The binder covered a surface of strands and loops, with a short stretch of helix, on a CspA-family cold shock protein from Oxalobacteraceae.

Target sequence: MNEGRIKNFDILKGFGFITRPKGKELFFHWTDVKSHHQGAAVLVGALVNFEISEEKPNRAKNVILVT

The starting design was an 86-residue helical minibinder: SEDEEIERKLRRFSLARLRFIVAFKGSYREQRRAAAEARRSEGFSGESTGSKRDMRKILRLALRVAKRRGDEELIRAARRALRRVQ

Structure prediction before any mutation:
Amino acid sequence: MNEGRIKNFDILKGFGFITRPKGKELFFHWTDVKSHHQGAAVLVGALVNFEISEEKPNRAKNVILVT
Amino acid sequence: SEDEEIERKLRRFSLARLRFIVAFKGSYREQRRAAAEARRSEGFSGESTGSKRDMRKILRLALRVAKRRGDEELIRAARRALRRVQ
């Protein structure tokens, strides 16, 4: 399981990026967020766990707010 | 106006997307504080690089859309989110 933080999120466009201490930034779409109660999970700086898409290695999936 | 454009976009969103936008569980203040602390401790550049729009504005407009749809659960969720954002 990978860990990172929300770098930004455009709520009207529905996508943003996750930053990590090592590695490139990862794209995510709001549909990649697994928790239906987690609109707040897209706050800048929020800690998330995620998987990296095999099909799109610069895209996160199964994004979950840790806190 | 900008508000009218935002509202038009929100009117086209699916119910699932609107539910995501208005979903605030737990304490918004605690989550915002934790995110701010993370930005300071980890040195995030361009802290406000996400949407430039005020979250309260988007939530108010989402509430208007929820009322037009007559979706009682979405209305309640948007009202809860507005209270928690202050």

The structures and binding effects described here, however plausible, were computed and never measured. Each candidate was built from the incumbent, the best design up to that point, and compared with it.

## Candidate 1: K25L

With K25L applied, predicted binding was enhanced. In the binder's second helix, Lys25 had rested against the target's His37. The pose shifted, Leu25 met the target's Ile11, and the binder's Phe24 gained contact with Phe9. A nonpolar side chain probably suited this hydrophobic patch better than a charged one. The candidate became the incumbent.

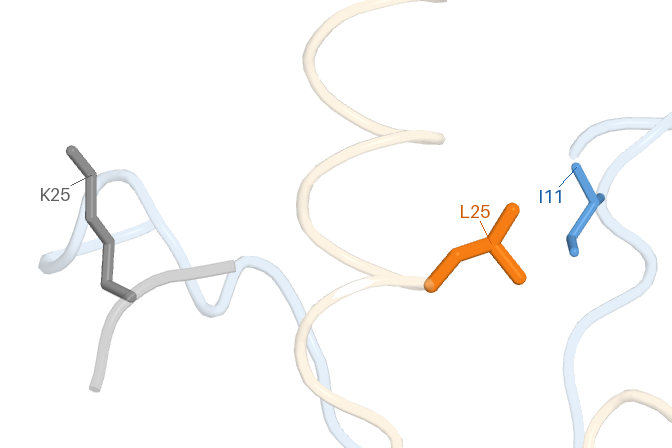
K25L beside the target's Ile11, with the old binder laid onto the new pose; in close-ups the old side chain is gray, the new one orange and target residues blue. In every panel, a dashed line is a polar contact in that particular model; the description keeps to bonds found in a majority of the models.

## Candidate 2: F44L

For F44L, the computed verdict was strongly unfavorable. From a binder loop, Phe44 had lain across the target's Arg5, Ile6, Lys7, Thr19 and Gly45. Leucine held none of them steadily, suggesting that hydrophobicity was insufficient without the ring's breadth and reach.

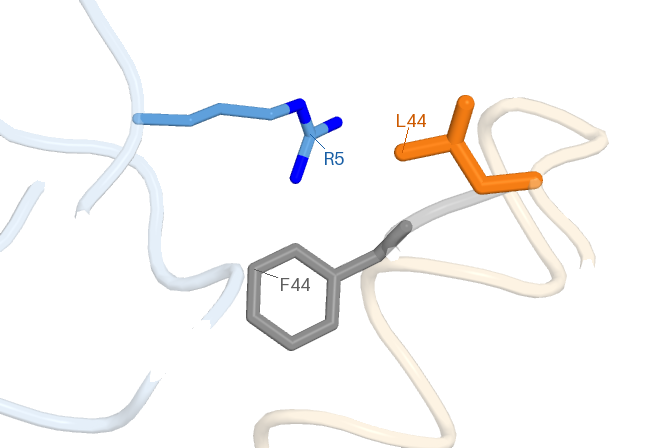
F44L near the target's Arg5, with the old binder laid onto the new pose.

## Candidate 3: T49M

The predicted outcome of T49M was no real change in binding. The binder's loop residue Thr49 had lacked a steady partner, whereas the longer methionine reached the target's Val44. The added contact brought no evident benefit, and threonine stayed.

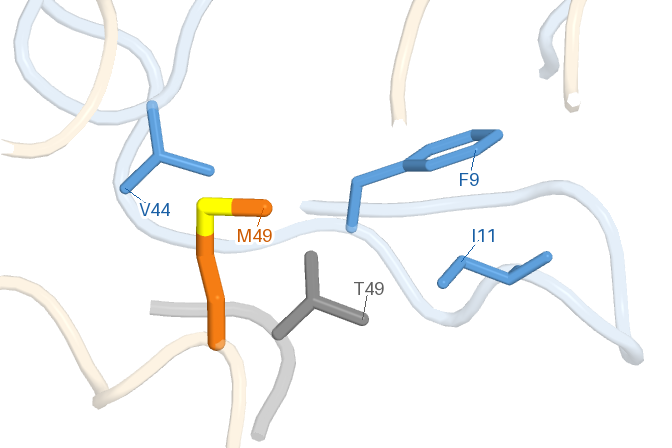
T49M with the target's Phe9, Ile11 and Val44.

## Candidate 4: Q31Y

With Q31Y applied, modelled binding fell sharply. Gln31, in the binder's second helix, had touched the target's Leu43 and Val44 and hydrogen-bonded to the Val44 backbone. Tyrosine lay against Ala40 and Leu65 instead, in a shifted pose that separated the binder's Leu25 from Ile11. The bulky ring apparently could not reproduce the amide's fit.

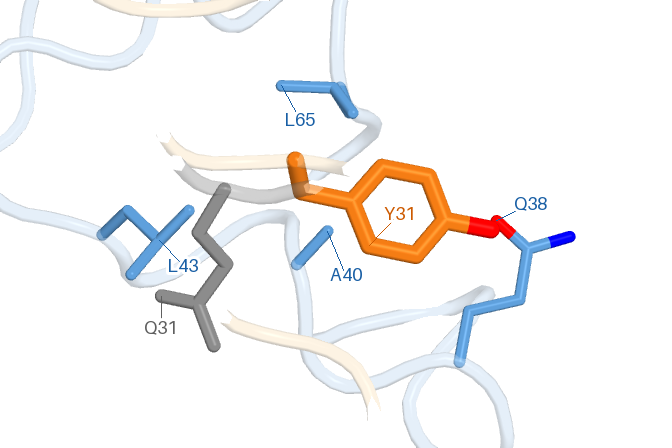
Q31Y with the target's Gln38, Ala40, Leu43 and Leu65, the old binder laid onto the new pose.

## Candidate 5: L25N

The predicted verdict on L25N was strongly unfavorable. Asparagine gave up leucine's contact with the target's Ile11 and found no stable replacement, while the binder's Phe20 and Phe24 lost Ala41 and Val44, respectively. Like the earlier lysine, it was probably too polar for this site.

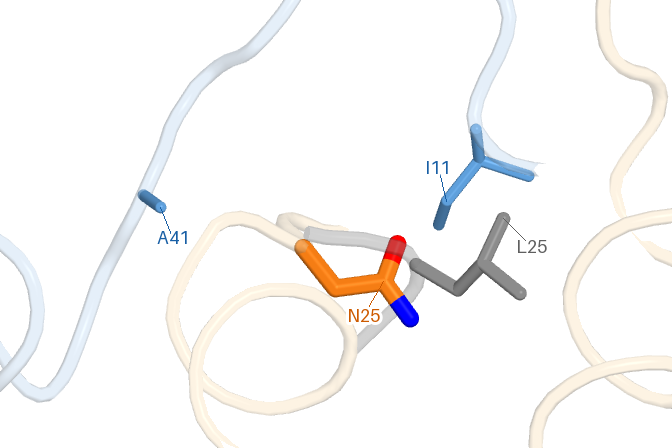
L25N with the target's Ile11 and Ala41.

## Candidate 6: S27I

S27I brought a predicted loss of binding. Ser27, in the binder's second helix, had only grazed the target's Ala40 and Leu43. Isoleucine pressed against both, but the binder's Phe20, Phe24 and Glu30 each lost a contact. The branched side chain may have wedged the surfaces apart.

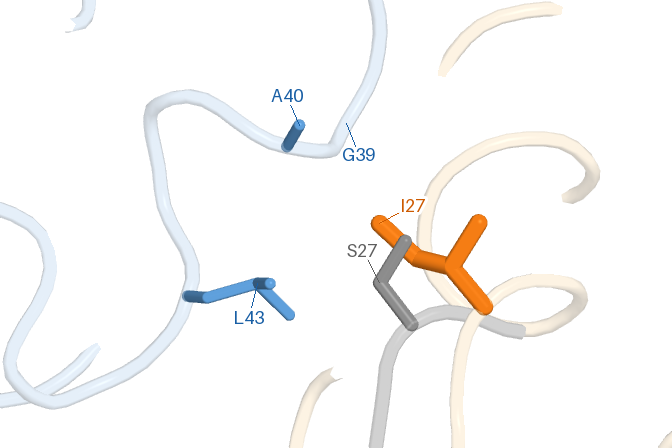
S27I with the target's Gly39, Ala40 and Leu43.

## Candidate 7: E30R

With E30R applied, expected binding was reduced. Arginine, like glutamate, leaned from the binder's second helix onto the target's Leu43, but neighboring Gln31 lost its hydrogen bond to Val44. The local contact did not explain why reversing the charge should do this.

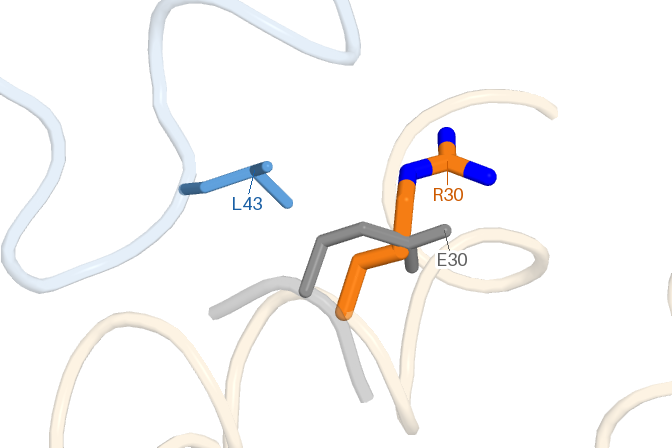
E30R beside the target's Leu43.

## Candidate 8: S27A+I58F

For S27A+I58F, the computed verdict was favorable. Alanine kept serine's light touch on the target's Ala40 and Leu43. In the binder's third helix, Phe58 covered both Ile11 and Leu12 of the target, where isoleucine had reached only Ile11. Wider nonpolar coverage may have helped, as may alanine's preference for helices, but neither edit was tested alone. Both passed into the new incumbent.

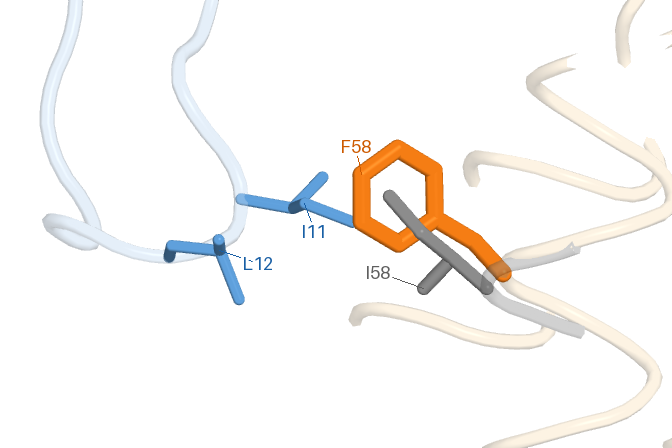
I58F with the target's Ile11 and Leu12.

## Candidate 9: R17Q+F44L

The outcome of R17Q+F44L was a large predicted loss of binding. Arg17, in the binder's second helix, had touched the target's Trp30 and hydrogen-bonded to the Leu12 backbone; glutamine kept only the Trp30 contact. Leu44 again found no steady partner. Since F44L alone had fared similarly, the cost of R17Q remained unclear.

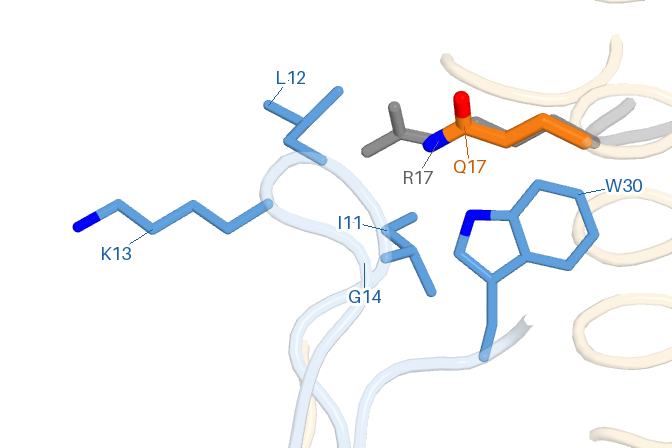
R17Q with the target's Ile11 through Gly14 and Trp30.

## Candidate 10: K9A

With K9A applied, predicted binding weakened. Lys9, in the binder's first helix, had made no lasting target contact, and alanine merely brushed Leu12. The binder's Phe20 and Phe24 lost Ala41 and Val44, hinting at an indirect effect that the contacts at the edited site did not explain.

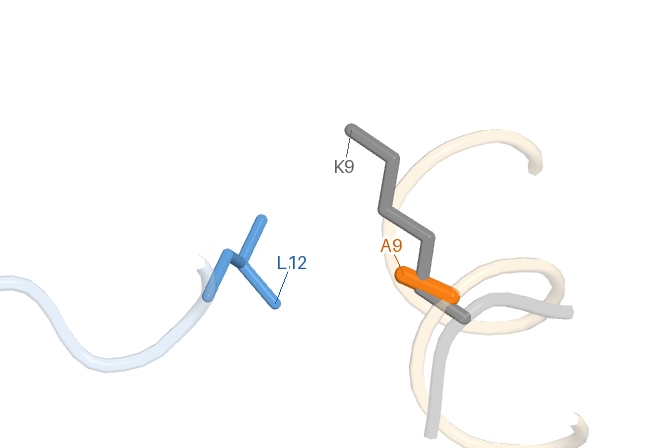
K9A near the target's Leu12.

## Candidate 11: F13K

The modelled verdict on F13K was unfavorable. The binder's loop residue Phe13 had rested on the target's Leu12, while lysine hydrogen-bonded to that residue's backbone instead. The binder's Lys9 and Leu10 also came against Leu12, but in this setting they apparently did not make up for the lost nonpolar cover.

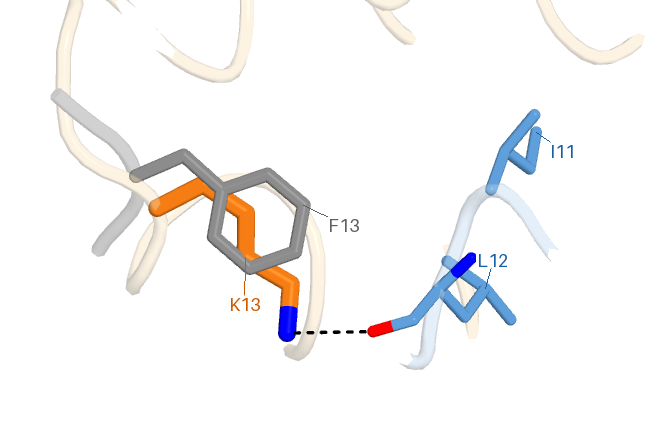
F13K with the target's Ile11 and Leu12.

## Candidate 12: F24V

F24V produced a large loss of computed binding. From the binder's second helix, Phe24 had spanned the target's Phe9, Ile11, Val42 and Val44. Valine kept Phe9 and Val42 and touched Gly39, but let go of Ile11 and Val44. It was probably too small to fill this hydrophobic site.

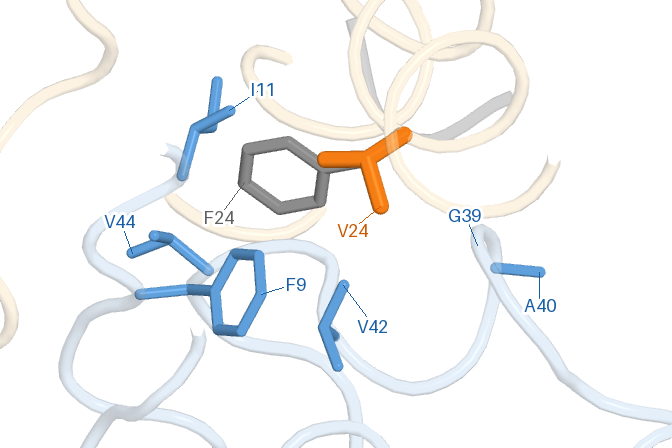
F24V with the target's Phe9, Ile11, Gly39, Ala40, Val42 and Val44.

## Candidate 13: R17Q+Q31N

With R17Q+Q31N applied, predicted binding dropped steeply. The complex could not be modelled reliably, so no new contacts could be described. Both edits shortened binder side chains that had hydrogen-bonded to the target backbone, at Leu12 and Val44. Lost reach was a possible cause, though neither edit could be singled out.

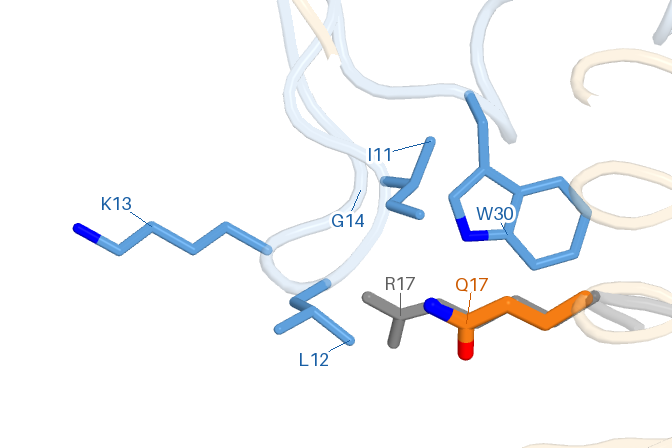
R17Q with the target's Ile11 through Gly14 and Trp30.

## Candidate 14: R17Q+F24V

For R17Q+F24V, the predicted verdict was unfavorable. The binder's Gln17 retained the target's Trp30 without bonding to Leu12, and Val24 touched only Val42. The missing ring probably mattered, although the contacts did not show why the setback was milder than with F24V alone.

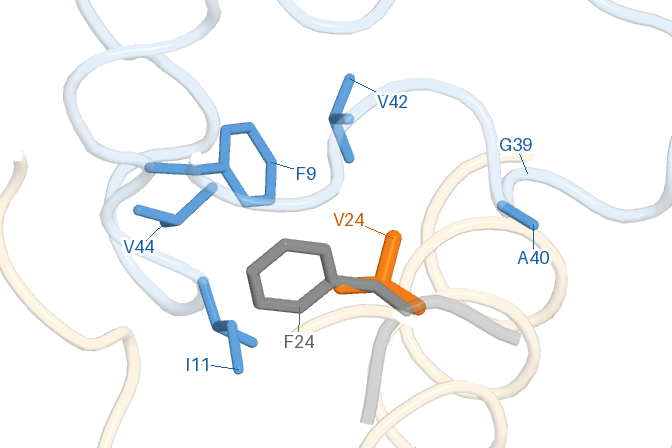
F24V with the target's Phe9, Ile11, Gly39, Ala40, Val42 and Val44.

## Candidate 15: F13K+F24V

The computed outcome of F13K+F24V was a large loss of binding. The binder's Lys13 again traded packing on the target's Leu12 for a backbone hydrogen bond. Val24 reached Ile11, Gly39 and Val42 but missed Phe9 and Val44. Each edit had been unfavorable alone, and pairing them offered no rescue.

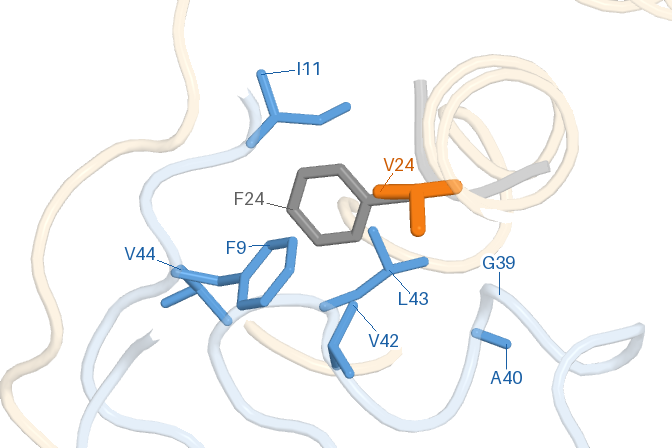
F24V with the target's Phe9, Ile11, Gly39, Ala40 and Val42 through Val44.

## Candidate 16: F13K+R17Q

With F13K+R17Q applied, predicted binding was about the same. The binder's Gln17 kept Trp30 but lacked arginine's bond to the target's Leu12 backbone. Lys13 supplied such a bond and, this time, also lay against Leu12. Lysine may have taken over arginine's role, which would explain why it was tolerated here. The incumbent stayed.

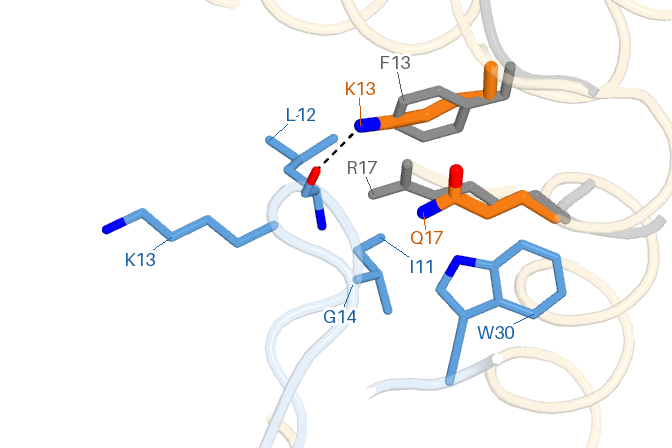
R17Q and F13K with the target's Ile11 through Gly14 and Trp30.

## Candidate 17: F44L+E47R

The computed verdict on F44L+E47R was unfavorable. The binder's Leu44 only skimmed the target's Arg5 and Thr19. In the same loop, Glu47 had made a backbone-to-backbone hydrogen bond with Lys7 and a hydrogen bond to Asn8, and arginine kept neither. The loop seemed to have loosened, but the share due to E47R was not isolated.

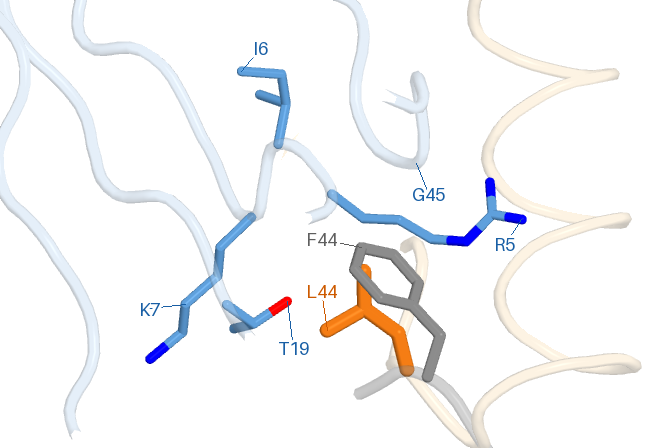
F44L with the target's Arg5, Ile6, Lys7, Thr19 and Gly45.

## The final design

The best design overall was candidate 8, carrying K25L+S27A+I58F. Its predicted binding was far better than that of the starting design, and its interface was modelled with confidence.

Final sequence: SEDEEIERKLRRFSLARLRFIVAFLGAYREQRRAAAEARRSEGFSGESTGSKRDMRKFLRLALRVAKRRGDEELIRAARRALRRVQ

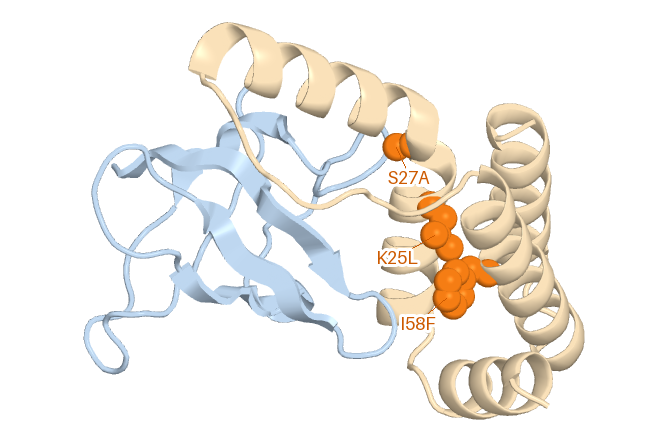
The final complex, with the target pale blue, the binder pale orange and side chains that differ from the start as orange spheres.

The predictions favored broad nonpolar cover of the target's Phe9, Ile11, Leu12, Val42 and Val44. The binder supplied it through an aromatic ring at position 24 and leucine at 25, supported by Phe13 and Phe58. Phe20 extended this cover to Trp30, though it was never varied. Another ring, at binder position 44, was favored over the target strand from Arg5 to Lys7.

Among polar contacts, the models favored Gln31 bonded to the target's Val44 backbone, and seemed to favor a hydrogen-bond donor for the Leu12 backbone, from Arg17 or alternatively Lys13. Binder position 27 did best when small, and Lys9 and Glu30 were worth keeping for less clear reasons. The predictions argued against shrinking the rings at binder positions 24 and 44, placing a polar side chain at 25, or adding bulk at 27 or 31.